The target is a secretion system C-terminal sorting domain-containing protein from unclassified Bacteroidota.

Target sequence, possibly a single domain: MIVHPNPASSMLFVKLPGGLNALEIRITDIMGKHIQTISPQAAFSELSFPIQLENGLYFIEALNKTSILARQKIMIVK

Starting antibody Fv, with heavy (HC) and light (LC) chains each numbered sequentially: VH: EVKLVESGGGLVQPGGSLSLSCAASGFILGDYIMTWVRQPPGKALEWLALIATEYEEDTTEYSASVKGRFTISRDNSQSILYLQMNALRAEDSATYYCTRLRQGIGAMDYWGQGTTLTVSS VL: DIQMTQSPASLSVSVGETVTITCRATKNIGNDLAWYQQKQGRSPQLLVYAASILEDGVPSRFSGSGSGTQFSLRINSLQSEDFGNYYCQHTDKVPLTFGGGTKLEIK

The two are predicted to dock like this:
């Protein structure tokens, strides 16, 4: 999984490797709090969405029904 | 039973260095977010540093008061948390606690007994 | 950074009284607040998390309340083992700042 830009400010772009089928994208903070969840209506190779996050470190997780398929650390710098 | 035991405190001169250890038992250390908190004699608690789970790449964060001087780390296979302290100052004199942070909530549900650092000439 | 203002700094009270300690945050933190008790010579222990949820094993005479920027810890029918220091802490985001503490003393 590739998440860009990193650092990010207002938008995130999430690219999944071929063969992964994510049902949602979840953003958590460093303490594991769920900050934002995106549930795309269809399978995607690349997804973009706006963010309004404070400066700091976050984790972007791609999930199916039962497991985390991929995780990437991002930095928010506004 | 969850248990945290700090060690390595002592007397250090200003500008010196010291490494604290925290032996963790009763849980898998790498599955949990861990912190260090200090308390100067007769004063309030101050959070110093955090290390996230191994699934969060053991990512660290520091308070402004210690960033650049202190390093939190751990050996998940030996179940030991560390705090490396460099460039010590008199204001670093305190009892130091390791804590376990409850993921998703942020409260510190387990604390060790503490180890005391004194920085004086 | 979010600062926590805790009051009063100290209280002198008798066994059997009801005590209220307050904590104010400089920003809205929802329910992301914890309370700790520290008896003299001991490490802190978690009393309350998520502003109002008692940690397991904490007596029901303790209760937490509040949301947003203002929070309270109440101790009904104070017992001799309740004397010591009390700290609030926000759990919203790093840095995880504590209140200045409240020393609860026997009158």
């Amino acid at each position: 999984m590739i998440v860009h830009p990193n650092p990010a400010s207002s938008m995130l772009f999430v690219k999944l490797p071929g063969g992964l089928n994510a049902l949602e994208i979840r953003i958590t903070d460093i303490m594991g709090k769920h900050i934002q969840t995106i549930s795309p209506q269809a399978a995607f190779s690349e997804l973009s969405f706006p963010i309004q996050l404070e400066n700091g470190l976050y984790f972007i997780e791609a999930l199916n029904k039962t497991s985390i398929l991929a995780r990437q650390k991002i930095m928010i710098v506004k | 039973e969850v248990k945290l035991v700090e060690s390595g405190g002592g007397l250090v001169q200003p500008g010196g260095s010291l490494s604290l250890s925290c032996a963790a038992s009763g849980f898998i250390l790498g599955d949990y977010i861990m912190t260090w908190v200090r308390q100067p004699p007769g004063k309030a608690l101050e959070w110093l540093a955090l290390i996230a789970t191994e699934y969060e790449e053991d990512t660290t964060e520091y308070s402004a008061s210690v960033k650049g001087r202190f390093t939190i780390s751990r050996d998940n296979s030996q179940s030991i948390l560390y705090l490396q302290m460099n460039a010590l100052r008199a204001e670093d004199s305190a009892t130091y606690y390791c804590t376990r942070l409850r993921q998703g909530i942020g409260a510190m549900d387990y604390w060790g007994q503490g180890t005391t650092l004194t920085v004086s000439s | 950074d979010i600062q926590m203002t805790q009051s009063p700094a100290s209280l002198s009270v008798s066994v059997g009284e009801t005590v209220t300690i307050t904590c104010r945050a400089t920003k809205n933190i929802g329910n992301d607040l914890a309370w700790y008790q520290q008896k003299q010579g001991r490490s802190p222990q978690l009393l309350v998390y998520a502003a109002s949820i008692l940690e397991d094993g904490v007596p029901s005479r303790f209760s937490g309340s509040g949301s947003g920027t203002q929070f309270s810890l109440r101790i009904n029918s104070l017992q001799s083992e309740d004397f010591g220091n009390y700290y609030c802490q926000h759990t919203d985001k790093v840095p995880l700042t504590f209140g200045g503490g409240t020393k609860l003393e026997i009158k």

All structures and binding effects described here are computed predictions, not measurements.

HC Glu56, in CDR-H2, rests against target Phe59. How would binding shift with HC Glu56→Leu?

Result: It would probably not shift, so the parent sequence stays. Leucine keeps Phe59 and reaches target Ile30, while HC Ala52 meets Ile30 and HC Tyr55 hydrogen-bonds to target Glu61. These added contacts bring no clear benefit.

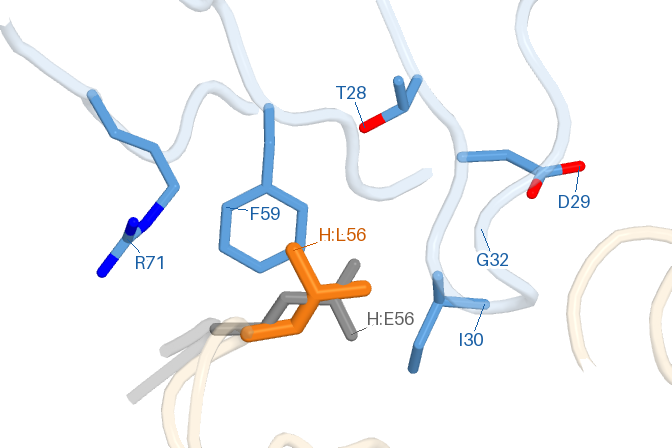
HC Glu56→Leu near target Ile30 and Phe59, with the old side chain gray, the new one orange and target residues blue. Dashes in these pictures mark polar contacts in a single prediction; the discussion ignores those that don't recur across predictions.

HC Tyr55, also in CDR-H2, hydrogen-bonds through its backbone to target Arg71. Does HC Tyr55→Ala damage binding?

Result: It doesn't; predicted binding improves, and this variant becomes the parent sequence. Alanine keeps the backbone bond, which suggests the ring is dispensable. The contacts do not explain the gain itself.

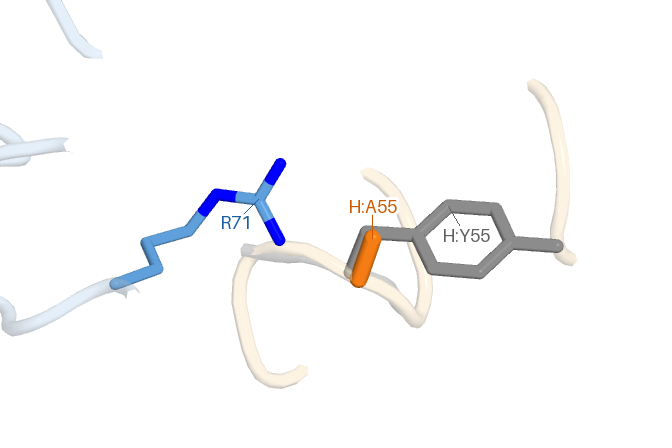
HC Tyr55→Ala beside target Arg71.

HC Leu101, in CDR-H3, lies against target Met31. Is HC Leu101→Glu an improvement on the parent sequence?

Result: No, it is predicted to be a large step backward, and is dropped. The complex cannot be modelled reliably. A likely reason is that burying a carboxylate against methionine strips away its water without offering a charged partner.

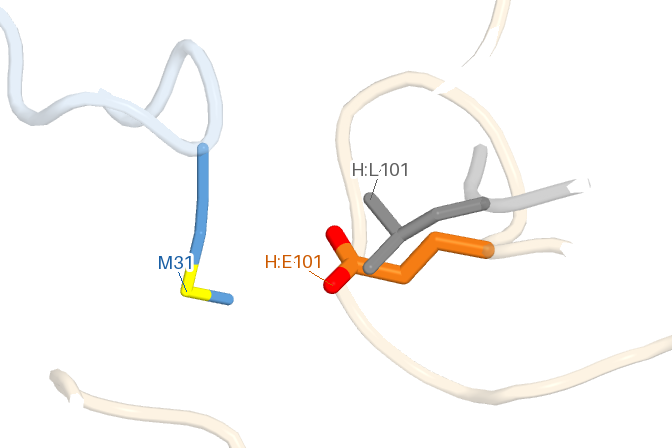
HC Leu101→Glu with target Met31.

HC Ile105, in CDR-H3, has no consistent target contact, while LC Thr91, in CDR-L3, makes a backbone hydrogen bond with target Lys33. How would binding shift with HC Ile105→Tyr/LC Thr91→Asn?

Result: It would likely weaken sharply, so neither swap is kept. Again, no dependable binding arrangement emerges. Either swap might disturb the loops, but their effects cannot be separated.

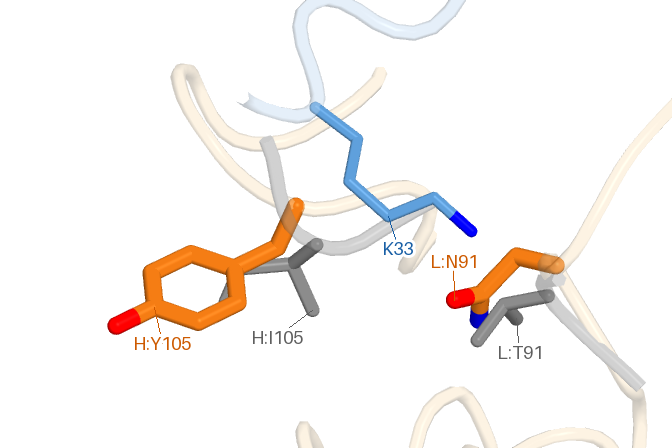
HC Ile105→Tyr/LC Thr91→Asn with target Lys33.

HC Gly104, in CDR-H3, shares a backbone-to-backbone hydrogen bond with target Met31, and LC Asp92, in CDR-L3, has a backbone bond with target Lys33. Does HC Gly104→Arg/LC Asp92→Lys harm binding?

Result: It doesn't; modelled binding improves, and both swaps enter the parent sequence. Arginine preserves the Met31 bond, lies along target Gly32 and His34, and hydrogen-bonds to His34, despite the nearby positive charge of target Arg26. Lysine only grazes target Asp29, Met31 and Lys33. Arginine's reach is a plausible explanation, but neither swap is tested alone.

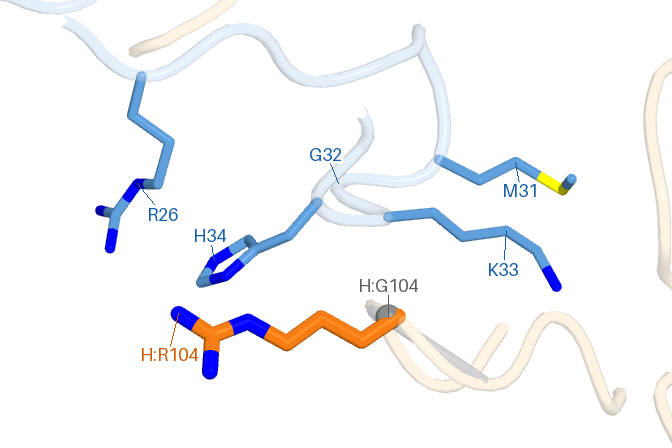
HC Gly104→Arg among target Arg26, Met31, Gly32, Lys33 and His34.

LC Val94, in CDR-L3, now just brushes target Met31. Does LC Val94→Ile improve on the parent sequence?

Result: No, the two are predicted to be roughly equal, and valine stays. Isoleucine skims target Ile30 and Met31, apparently too lightly for its extra carbon to matter.

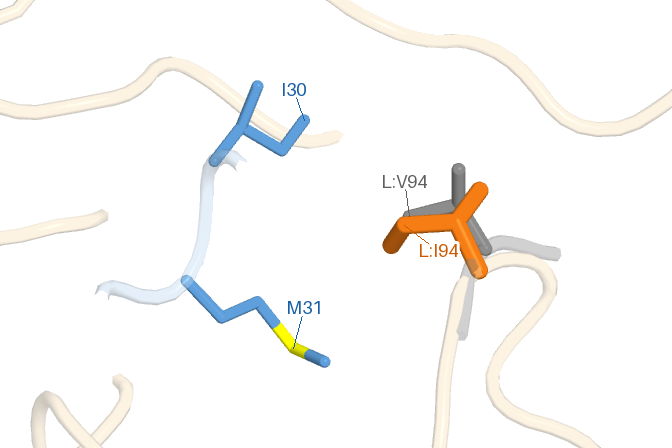
LC Val94→Ile near target Ile30 and Met31.

HC Leu50, in CDR-H2, sits against target Ile30. What would HC Leu50→Tyr do to binding?

Result: It would likely weaken it greatly, so leucine remains. Tyrosine contacts target Ile30 and Met31 and hydrogen-bonds to their backbone, but HC Glu57 loses a salt bridge with target Lys73. The ring may be too bulky here, displacing neighbouring contacts.

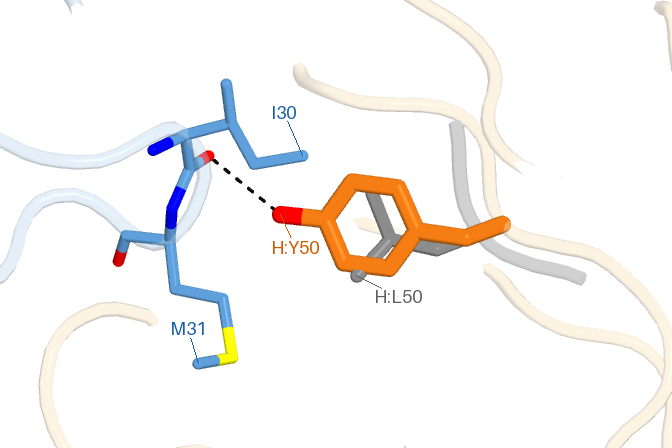
HC Leu50→Tyr against target Ile30 and Met31.

HC Glu56 still leans on target Phe59. Does HC Glu56→Tyr damage binding?

Result: It doesn't; binding is predicted to improve, making this the parent sequence. Tyrosine packs against target Thr28, Ile30, Gly32, Phe59 and Arg71 and hydrogen-bonds to target Thr28 and Glu61. HC Leu50 also reaches target Met31. A broad ring with a polar tip seems to suit this mixed surface in a way that leucine cannot.

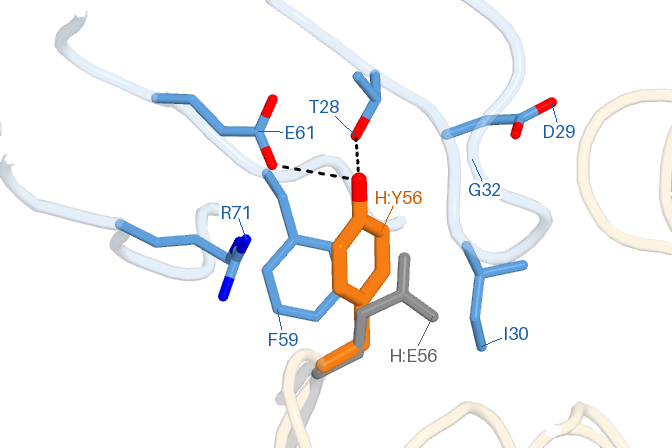
HC Glu56→Tyr among target Thr28, Ile30, Gly32, Phe59, Glu61 and Arg71.

HC Leu50 now touches both Ile30 and Met31 of the target. Is HC Leu50→Trp an improvement?

Result: No, it is a predicted step backward and is set aside. Tryptophan keeps those partners, and HC Glu61 meets target Leu57. However, HC Arg104 loses a backbone bond with target Lys33, and LC Leu96 leaves Met31. As with tyrosine, crowding is the likely cause.

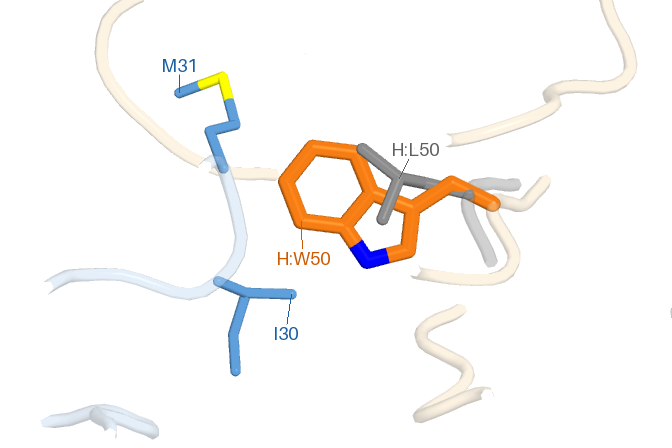
HC Leu50→Trp against target Ile30 and Met31.

HC Ile33, in CDR-H1, presses on target Met31. How would binding shift with HC Ile33→Tyr?

Result: It would likely weaken substantially, so isoleucine stays. Tyrosine contacts target Ile30 and Met31 and bonds to the Ile30 backbone, while LC Val94 settles against Met31. Yet HC Leu50 loses hold of Ile30 and Met31, and HC Tyr56 loses its bond to target Thr28. The ring appears to gain contacts at its neighbours' expense.

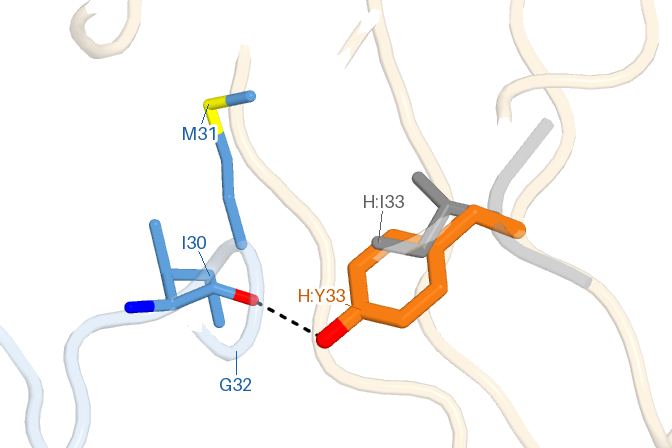
HC Ile33→Tyr beside target Ile30, Met31 and Gly32.

HC Thr59, in CDR-H2, touches target Ile30 and hydrogen-bonds to target Lys73. Does HC Thr59→Asp damage binding?

Result: It does; predicted binding suffers, and threonine is retained. Aspartate forms a salt bridge with Lys73 but gives up Ile30. Threonine probably fits because it offers a methyl group to the nonpolar partner and a hydroxyl to the charged one.

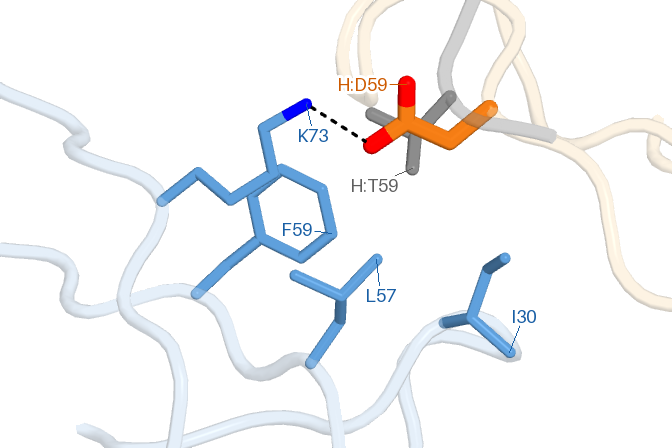
HC Thr59→Asp near target Ile30 and Lys73.

HC Ile33 contacts target Met31, and HC Tyr56 spans the target patch around Thr28, Phe59 and Glu61. Does HC Ile33→Ala/Tyr56→Gly improve on the parent sequence?

Result: No, it is modelled as far worse and is discarded. Alanine hardly reaches target Ile30 and Met31, and glycine only grazes Phe59. HC Arg104 loses its backbone bonds with target Met31 and Lys33 and its contact with target Gly32, though LC Lys92 gains a backbone bond with Lys33. Lost packing probably loosens the interface, but each swap's share is unknown.

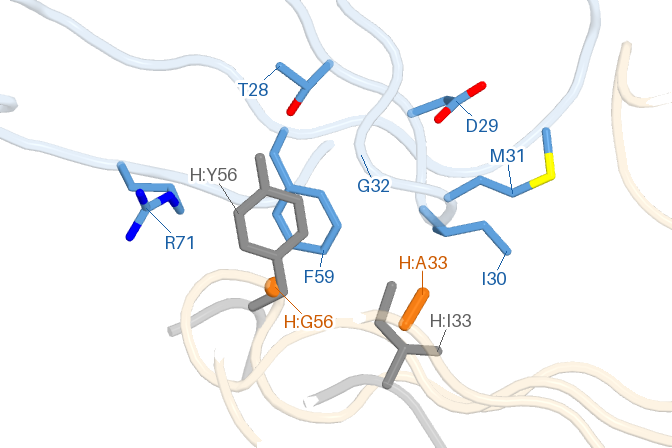
HC Ile33→Ala/Tyr56→Gly near target Thr28, Ile30, Met31 and Phe59.

LC Lys92 makes only glancing contact with target Asp29, Met31 and Lys33. How would binding shift with LC Lys92→Ile?

Result: It would probably not shift, and lysine stays. Isoleucine brushes the same residues, suggesting that positive charge here contributes little.

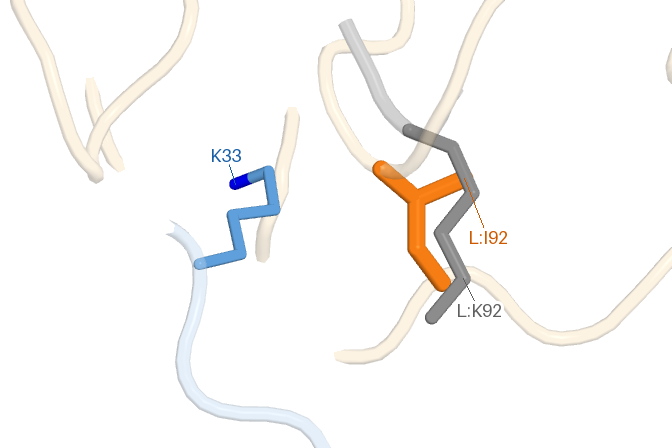
LC Lys92→Ile near target Lys33.

With LC Lys92 still skimming those target residues, does LC Lys92→Pro harm binding?

Result: It does; binding is predicted to suffer badly, so proline is not kept. It rests on target Met31, and HC Arg104 settles against target Lys33. However, HC Arg104 and LC Thr91 lose their backbone bonds with Lys33, and HC Thr59 loses its bond to target Lys73. Since isoleucine is tolerated, proline's rigid backbone probably distorts CDR-L3.

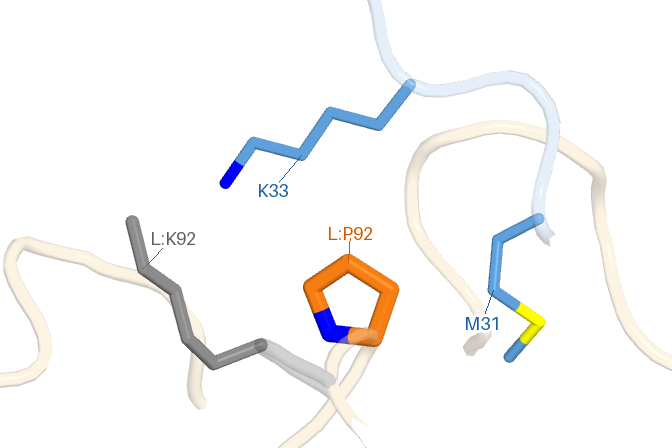
LC Lys92→Pro near target Met31 and Lys33.

HC Tyr56 covers the target's Phe59 patch, bonding to Thr28 and Glu61, while HC Thr59 links target Ile30 and Lys73. Is HC Tyr56→Gln/Thr59→Tyr an improvement?

Result: No, the prediction is a major step backward, and the parent sequence stands. Glutamine keeps Phe59 and bonds to the Ile30 backbone but abandons the rest of the patch. The new tyrosine contacts target Ile30 and Leu57 without bonding to Lys73, and HC Leu50 loses target Met31. Either swap could be responsible.

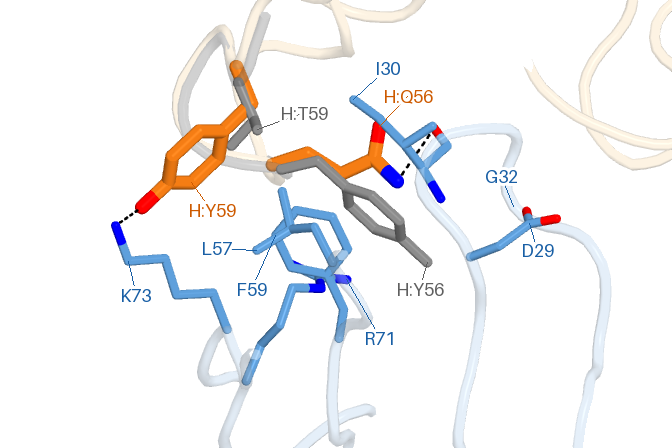
HC Tyr56→Gln/Thr59→Tyr near target Ile30, Leu57, Phe59 and Lys73.

The best design carries HC Tyr55→Ala/Glu56→Tyr/Gly104→Arg and LC Asp92→Lys. It is predicted to bind far better than the starting antibody, with a confidently modelled interface.

Final sequence: VH: EVKLVESGGGLVQPGGSLSLSCAASGFILGDYIMTWVRQPPGKALEWLALIATEAYEDTTEYSASVKGRFTISRDNSQSILYLQMNALRAEDSATYYCTRLRQRIGAMDYWGQGTTLTVSS VL: DIQMTQSPASLSVSVGETVTITCRATKNIGNDLAWYQQKQGRSPQLLVYAASILEDGVPSRFSGSGSGTQFSLRINSLQSEDFGNYYCQHTKKVPLTFGGGTKLEIK

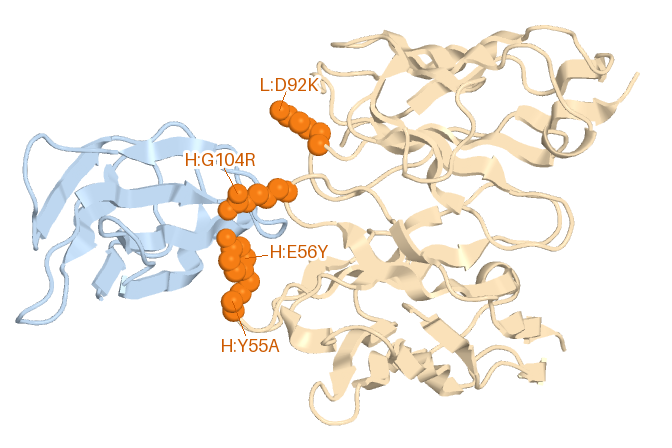
The final complex, with the target pale blue, the binder pale orange and side chains that differ from the start as orange spheres.

What does this target want from a binder? The predictions favor surrounding its Ile30 and Met31 with medium-sized aliphatic side chains: HC Ile33, Leu50 and Leu101, supported by LC Leu96. They favor tyrosine at HC 56 for the target patch around Thr28, Phe59 and Glu61, and threonine at HC 59 to serve both target Ile30 and Lys73. Alanine suffices at HC 55, where the backbone holds target Arg71.

The favored design also runs HC Arg104 along target Met31 through His34, though its benefit is seen only together with LC Lys92. LC Thr91 keeps a backbone bond with target Lys33, and salt bridges join HC Glu57 to target Lys73, LC Asp32 to target Lys33, and LC Lys93 to target Glu54. LC 92 and 94 both tolerate isoleucine.

The predictions argue against aromatic rings at HC 33 or 50, acidic side chains at HC 59 or 101, and proline at LC 92. At this site, a new hydrogen bond or salt bridge does not appear to repay the loss of neighbouring contacts.